A binder for this site on the ketosteroid isomerase-like protein from Sphingobacterium has to reconcile two kinds of chemistry. Several phenylalanine rings offer greasy surface to bury, but among them lie lysines and acidic residues, whose charges need either water or a polar partner.

The target sequence is: MENQIENQIAEVLKGYALAINDAQTASIAAFYSEEGLFMPEGFKTLTKQDLSPEKSSNFLRKTDFKIEYTIEKIEVEENFAFVSATAKTSKKESATNDAVMKQTRDLFVLRKEEGSWKIYRYIFNNSTSHII

The starting design, a 72-residue minibinder, is: SDLEKFEIFLEKLRLFFDDEEYKEAKKKAKELFKEAGGRVSSLFDILKKVGLSNRDIYLFFWFYPDLFKYSN

Co-folded model of the target and the binder:
């Protein structure tokens, strides 16, 4: 039972990453609850509506943007799941064709809604931000 | 200099548009930059006015935050 639920949650995050990596921007918002919030470091909180733009993202395609999640912990309490993860993101730097890489600490709160797990809260910060 | 930062801003802005859209966004950004007195502090306000969605504004800020250091 618990292993099955954790697999469902891991598949949600995998699907979310695939939607981003395929630049399928119309699909990204579908992963969110109607009340879902995306809280990126250093920027205002974005709603599900903010994540549902009319156009596909030129940036994701042009830079070959990729994100990869490493799930570190899944804790399930009733209809909520708390996922601790790290993310590695990369894009091509247009002038040199070099990769630009970032790493973050990520927290997802998922809520089970009508038989499926939706992103209810997603926040991250830069885990490599330090004096060095 | 402020002009050098603006040129970098335009270079990165191109990544968010197709070629025809970029021509218009670039034109608008240059007009706004001149209207703001050529100051780098105007770049975030300009970014909000060149036709990007809130998601794309976030992506620009996420990858190029140094362009907005000490900007409003």
């Amino acid at each position: 039972m618990e292993n099955q639920i954790e697999n469902q949650i891991a598949e949600v995050l995998k699907g979310y990453a695939l939607a981003i990596n395929d630049a399928q921007t119309a699909s990204i918002a579908a992963f969110y609850s109607e009340e879902g919030l995306f809280m990126p470091e250093g920027f205002k909180t974005l709603t599900k509506q903010d994540l549902s733009p009319e156009k596909s993202s030129n940036f994701l395609r042009k830079t070959d943007f990729k994100i990869e999640y490493t799930i570190e912990k899944i804790e399930v309490e009733e209809n909520f799941a708390f996922v601790s993860a790290t993310a590695k993101t990369s894009k091509k730097e247009s002038a040199t064709n070099d990769a630009v890489m970032k790493q973050t600490r990520d927290l997802f709160v998922l809520r089970k809604e009508e038989g499926s797990w939706k992103i209810y809260r997603y926040i991250f910060n830069n885990s490599t931000s330090h004096i060095i | 200099s402020d002009l050098e930062k603006f040129e970098i801003f335009l270079e990165k802005l191109r990544l968010f548009f197709d070629d025809e859209e970029y021509k218009e966004a670039k034109k608008k950004a240059k007009e706004l930059f001149k209207e703001a007195g050529g100051r780098v502090s105007s770049l975030f306000d300009i970014l909000k006015k060149v036709g990007l969605s809130n998601r794309d504004i976030y992506l620009f800020f996420w990858f190029y935050p140094d362009l907005f250091k000490y900007s409003n």

All structures and binding effects described here are inferred by computation, not observed in experiments.

The binder lays helix 4 across the target's Phe38, Phe43, Phe59 and Phe124, while the end of its helix 1 meets target Phe59 and Lys62. Each design below is made from, and compared with, the baseline, meaning the best design so far. Mutations always refer to the binder.

## Design 1: W62R

W62R, in helix 4, leaves predicted binding about the same. The tryptophan rests against target Lys102, Thr104 and Phe124, with a backbone hydrogen bond to Lys102. Arginine trades these for a hydrogen bond to target Thr89, which may offset the lost packing. The baseline keeps tryptophan.

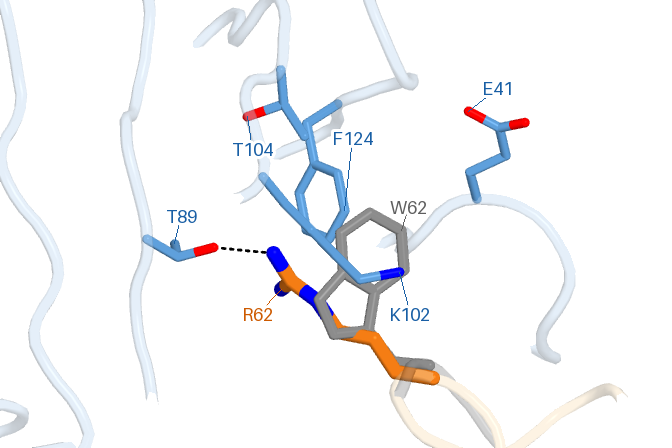
W62R, with the old side chain in gray, the new one in orange, and target Glu41, Thr89, Lys102, Thr104 and Phe124 in blue. Here and below, any dashes link polar atoms that lie close in one sampled model; only those that persist from model to model count as bonds in the text.

## Design 2: D18R

D18R, in the loop after helix 1, is predicted to weaken binding. The aspartate only grazes target Asn58 and Lys62, and the variant cannot be placed reliably on the target. A positive charge near that lysine may be unwelcome, though no dependable contacts confirm it.

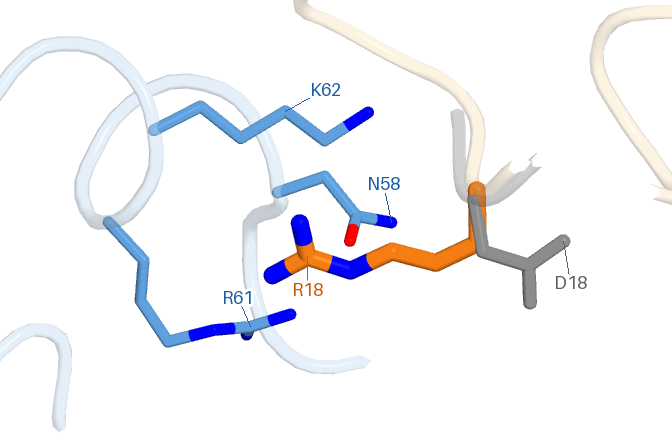
D18R overlaid on the baseline's pose, beside target Asn58, Arg61 and Lys62.

## Design 3: F44L and D56N

Combining F44L in helix 3 with D56N in helix 4 gives a far poorer predicted binder. In the baseline, the phenylalanine leans on target Phe43 and the aspartate brushes target Ser57. The variant's binding geometry is uncertain, so contacts cannot explain the drop or assign it to either mutation.

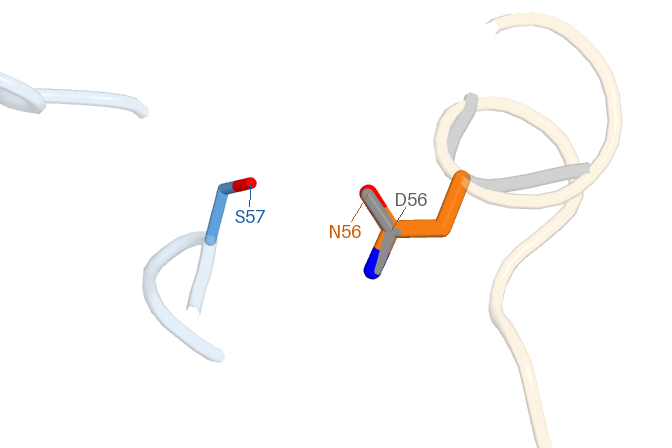
D56N superimposed on the baseline's pose, near target Ser57.

## Design 4: R55F

R55F, in helix 4, is predicted to strengthen binding. Arginine lies against target Thr25 and Pro53, whereas phenylalanine keeps Thr25 and reaches Ile28 and Phe38. That hydrophobic patch probably suits a neutral ring better than a charged group that is costly to take out of water. Binder Asn54 also gains contact with target Leu46, and binder Phe63 with target Val100. This design becomes the baseline.

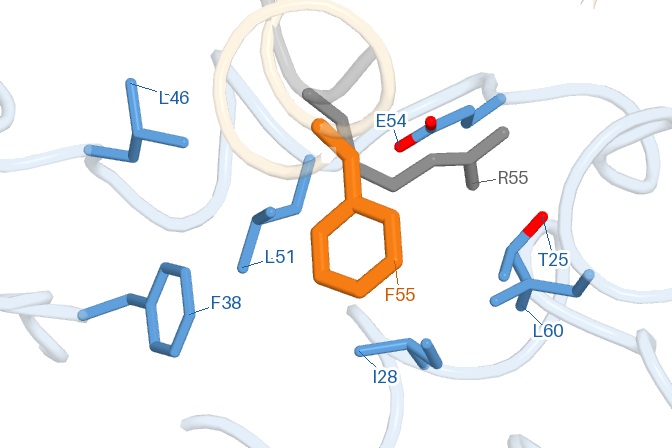
R55F among target Thr25, Ile28, Phe38, Leu46 and Leu51.

## Design 5: F16I

With F16I, at the end of helix 1, the design comes out far behind in the prediction. The original ring sits against target Phe59, while isoleucine merely skims that residue and its neighbors. Gains elsewhere, including a salt bridge from binder Asp18 to target Lys62, do not compensate. Hydrophobicity alone seems insufficient here, and isoleucine's branching near the backbone may also fit the helix poorly.

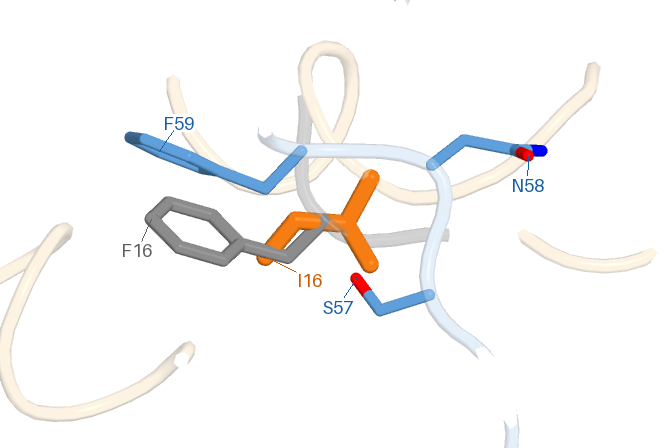
F16I beside target Ser57, Asn58 and Phe59.

## Design 6: Y64W

Y64W, in the loop after helix 4, makes little difference to the prediction. Both rings contact target Phe59 and Lys91, but tryptophan lacks tyrosine's hydrogen bond to the lysine. Binder Ser53 picks up target Pro53, while binder Phe63 loses target Val100. A larger aromatic appears tolerable, but tyrosine stays.

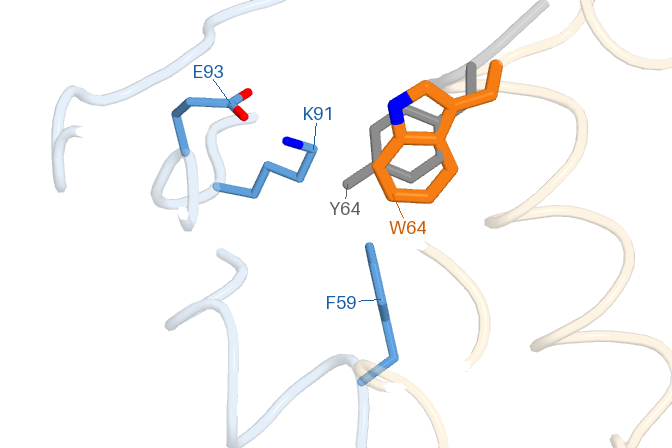
Y64W with target Phe59, Lys91 and Glu93.

## Design 7: F16N

F16N yields a poorer predicted binder. Asparagine still touches target Phe59 and adds a backbone hydrogen bond to target Asn58, but a small amide probably cannot replace the broad face of a ring. Binder Lys48 also ends up near target Lys44, where repulsion may add to the cost.

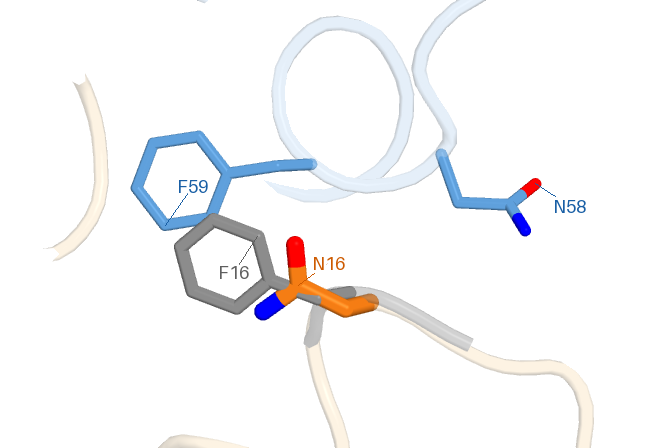
F16N next to target Asn58 and Phe59.

## Design 8: D19N

D19N, at the start of helix 2, comes out level in the prediction. The aspartate has only a glancing contact with target Lys62, and asparagine has no consistent partner. The charge seems to contribute little in this baseline, which stays as it is.

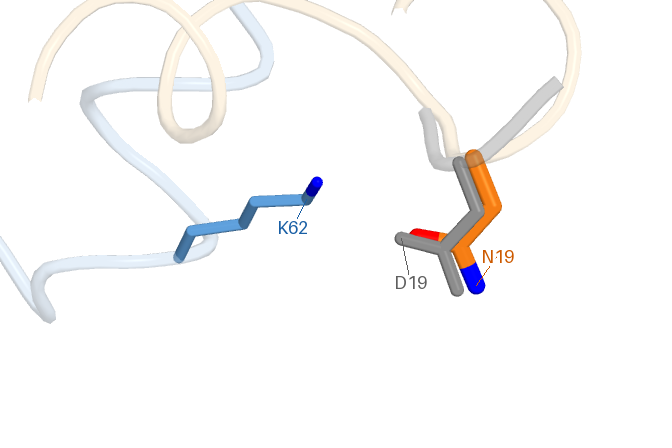
D19N near target Lys62.

## Design 9: F44Q and W62N

Together, F44Q and W62N leave predicted binding essentially unchanged. Glutamine gives up the contact with target Phe43. Asparagine preserves the backbone hydrogen bond to target Lys102 but sheds tryptophan's packing against Lys102, Thr104 and Phe124. Neither binder ring appears essential, a reminder that a visible contact need not be a valuable one. The pair is not carried forward.

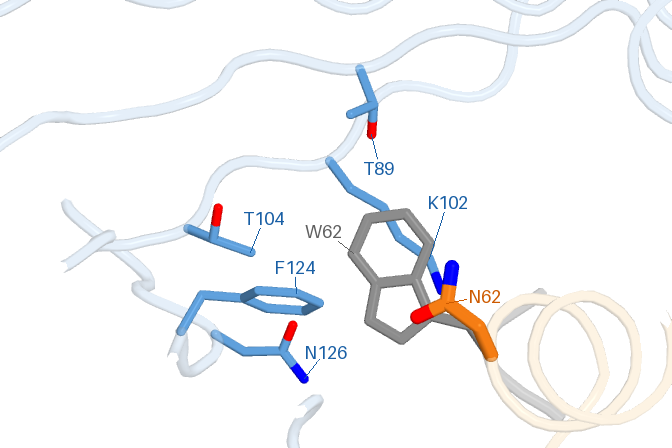
W62N with target Thr89, Lys102, Thr104, Phe124 and Asn126.

## Design 10: F63Y

F63Y, in helix 4, comes out ahead in the prediction. Tyrosine touches the same target residues as phenylalanine: Phe59, Phe65, Lys91, Val100 and Lys102. Meanwhile, binder Trp62 loses its backbone hydrogen bond to Lys102, and binder Tyr64 its packing against Lys91.

These contacts do not explain the gain. One possibility is that a ring with a polar tip suits a pocket built from both hydrophobic residues and lysines. F63Y joins R55F in the baseline.

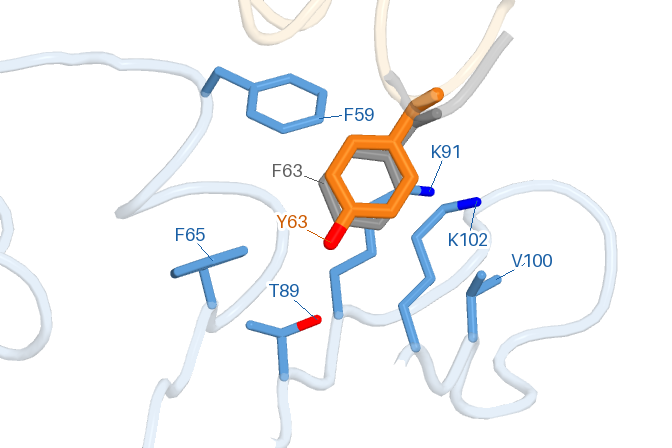
F63Y among target Phe59, Phe65, Lys91, Val100 and Lys102.

## Design 11: F55Y

Predicted binding holds steady with F55Y. The ring still meets target Thr25, Ile28 and Phe38, although it loses the contact with target Leu51 seen in the current baseline. The shared aromatic ring probably does the work, with no evident benefit from a hydroxyl. Phenylalanine remains.

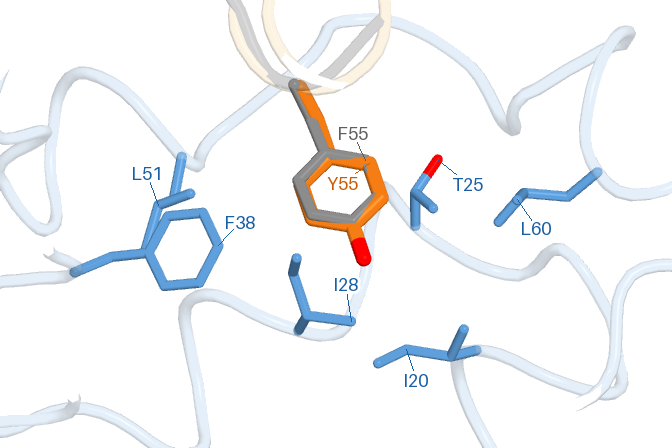
F55Y amid target Thr25, Ile28, Phe38 and Leu51.

## Design 12: F44E and F61K

F44E in helix 3 and F61K in helix 4 together make a better predicted binder. Both original rings contact target Phe43, and binder Phe61 also meets target Gly42. Lysine maintains the Phe43 contact, while glutamate hardly reaches it. Elsewhere, binder Asp19 forms a salt bridge with target Lys62, and binder Trp62 exchanges target Asn126 for Glu41.

Lysine's carbon chain may cover the target ring while leaving its charge in water, but neither mutation is tested alone, so the credit belongs to the pair. Both enter the baseline.

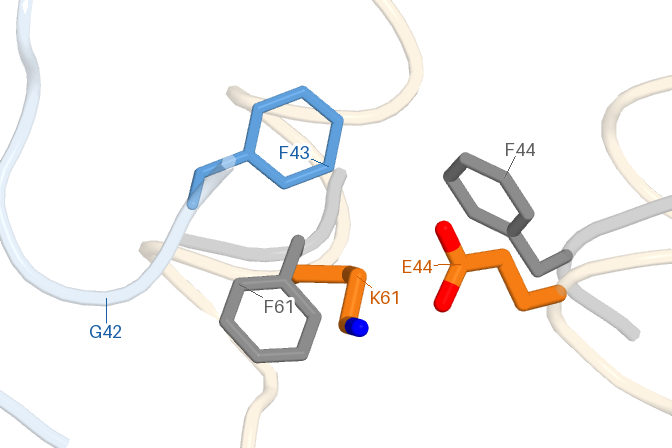
F61K and F44E beside target Gly42 and Phe43.

## Design 13: D18T and Y64L

The loop mutations D18T and Y64L are predicted to weaken binding. Threonine, like aspartate, stays at the fringe of target Asn58 and Lys62. Leucine cannot reproduce tyrosine's hydrogen bond to target Lys91 and finds no lasting contact. Binder Trp62 shifts toward target Phe59 and Phe65, and binder Asp19 loses its salt bridge. The missing polar interactions are a plausible cause, though the mutations' effects cannot be separated.

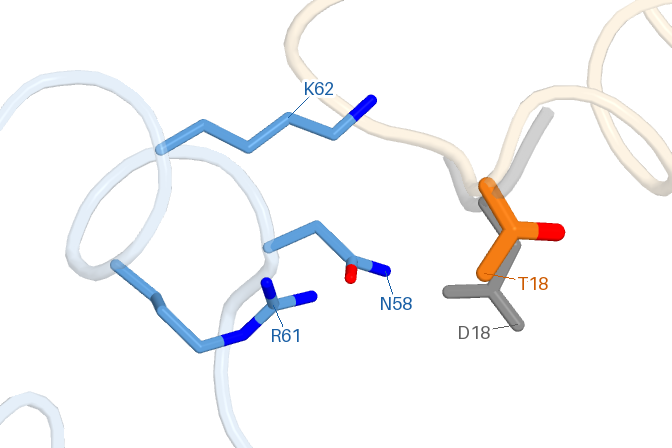
D18T near target Asn58, Arg61 and Lys62.

## Design 14: Y63F and Y64R

Y63F with Y64R falls far behind in the prediction. Phenylalanine retains target Phe59, Lys91 and Val100 but loses Phe65 and Lys102. Arginine drops the hydrogen bond to target Lys91, whose positive charge may repel it, and binder Asp19's salt bridge disappears too. Design 10 suggests that reversing F63Y accounts for some of the loss, but the split is unknown.

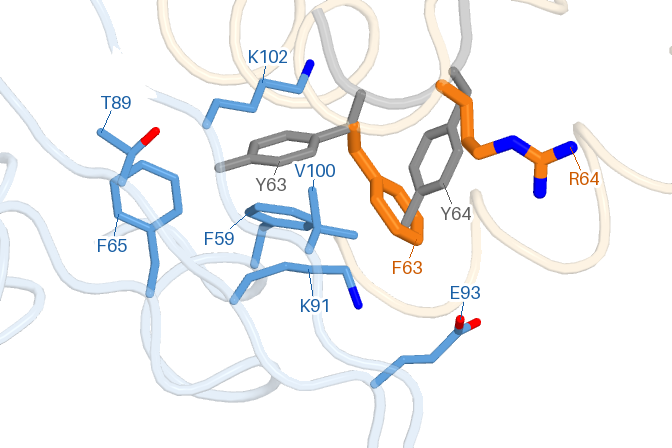
Y63F and Y64R with target Phe59, Phe65, Lys91, Val100 and Lys102.

## Design 15: N54E

N54E, early in helix 4, is neither a better nor a poorer predicted binder. Glutamate stays against target Leu46 and Asp50, swapping asparagine's hydrogen bond to Asp50 for a salt bridge with target Lys44. The new attraction may be canceled by the lost bond and by placing two acids close together. Asparagine is retained.

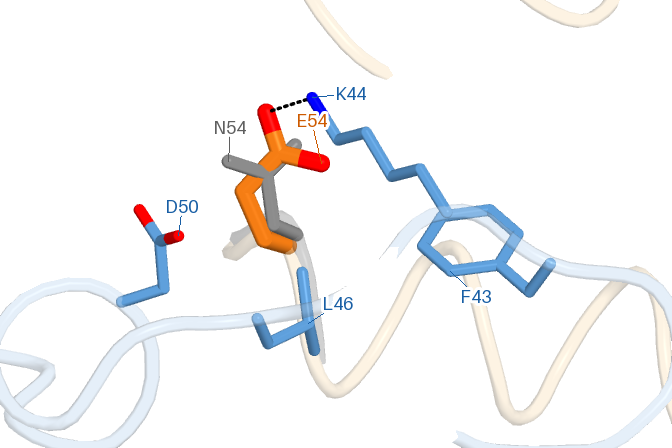
N54E beside target Phe43, Lys44, Leu46 and Asp50.

## Design 16: F16Y

F16Y is predicted to weaken binding. Tyrosine contacts target Phe59 as phenylalanine does, but the salt bridge between binder Asp19 and target Lys62 is lost. The hydroxyl may be awkward to accommodate or may nudge the adjoining loop. Taken with isoleucine and asparagine, this suggests a preference for a flat, wholly nonpolar ring.

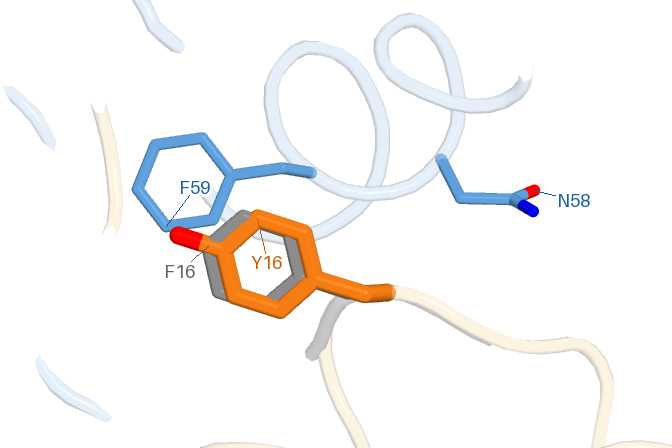
F16Y alongside target Asn58 and Phe59.

## Design 17: Y63M

Y63M produces a far poorer predicted binder. Methionine reaches target Phe59, Lys91 and Lys102 but loses tyrosine's contacts with Phe65 and Val100. Binder Trp62 rearranges, and binder Asp19 again loses its salt bridge. A slender, flexible chain probably fills this pocket less well than either aromatic ring.

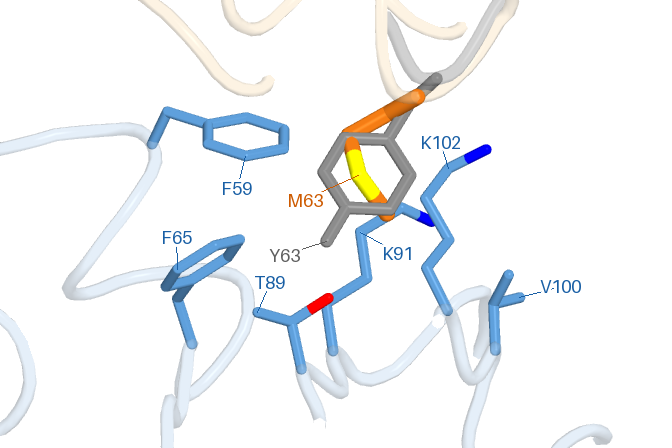
Y63M among target Phe59, Phe65, Lys91, Val100 and Lys102.

## Design 18: E21A and W62Y

E21A in helix 2 and W62Y in helix 4 roughly tie with the baseline in the prediction. Alanine removes a salt bridge to target Lys55. Tyrosine keeps target Lys102 and Phe124, loses Glu41 and Thr104, and gains packing and a hydrogen bond with Asn126. The changes could each be minor or could offset one another. Neither is kept.

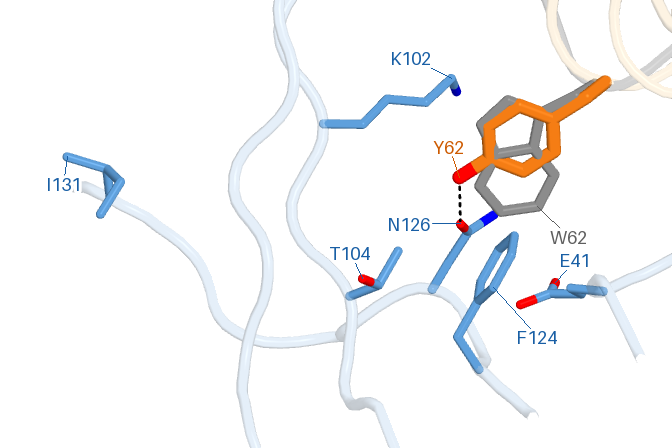
W62Y with target Glu41, Lys102, Thr104, Phe124 and Asn126.

## What this target wants

The best design overall is design 12, which carries F44E, R55F, F61K and F63Y and is a far better predicted binder than the start. Its interface is modelled with confidence.

Its sequence is: SDLEKFEIFLEKLRLFFDDEEYKEAKKKAKELFKEAGGRVSSLEDILKKVGLSNFDIYLFKWYYPDLFKYSN

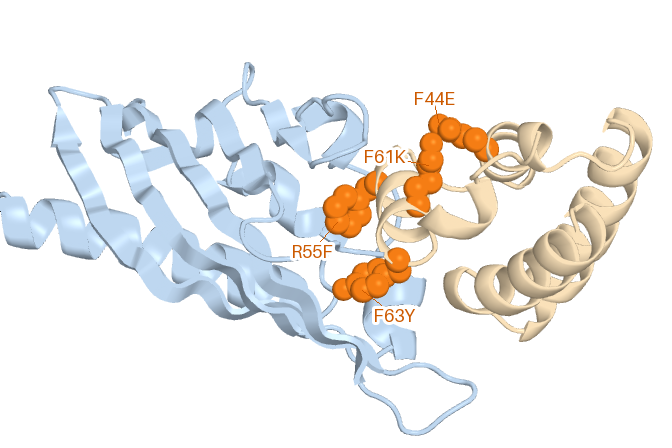
The whole final complex, with the target in pale blue, the binder in pale orange, and the side chains from F44E, R55F, F61K and F63Y as orange spheres.

The predictions favor particular aromatic side chains at three binder positions. Position 16 prefers phenylalanine against target Phe59, position 55 takes phenylalanine or tyrosine beside target Ile28 and Phe38, and position 63 does best with tyrosine among target Phe65, Val100 and the flanking lysines. Binder Leu15, Ile57, Tyr58 and Leu59 complete the modelled hydrophobic face, though none is varied here.

Around these anchors, the predictions favor polar residues. Binder Glu44 and Lys61 together outperform two phenylalanines near target Phe43. Position 64 accepts tyrosine or tryptophan, position 54 asparagine or glutamate, and position 62 a wide range of side chains. Salt bridges are an uncertain guide: the one from binder Asp19 vanishes in several poorer designs, yet adding one at position 54 brings no predicted gain.

The clearest changes to avoid, by these predictions, are replacing binder Phe16, removing the ring at position 63, and putting arginine at position 18 near target Lys62. Leucine or arginine at position 64, and F44L with D56N, also warrant caution, although that evidence comes only from paired mutations.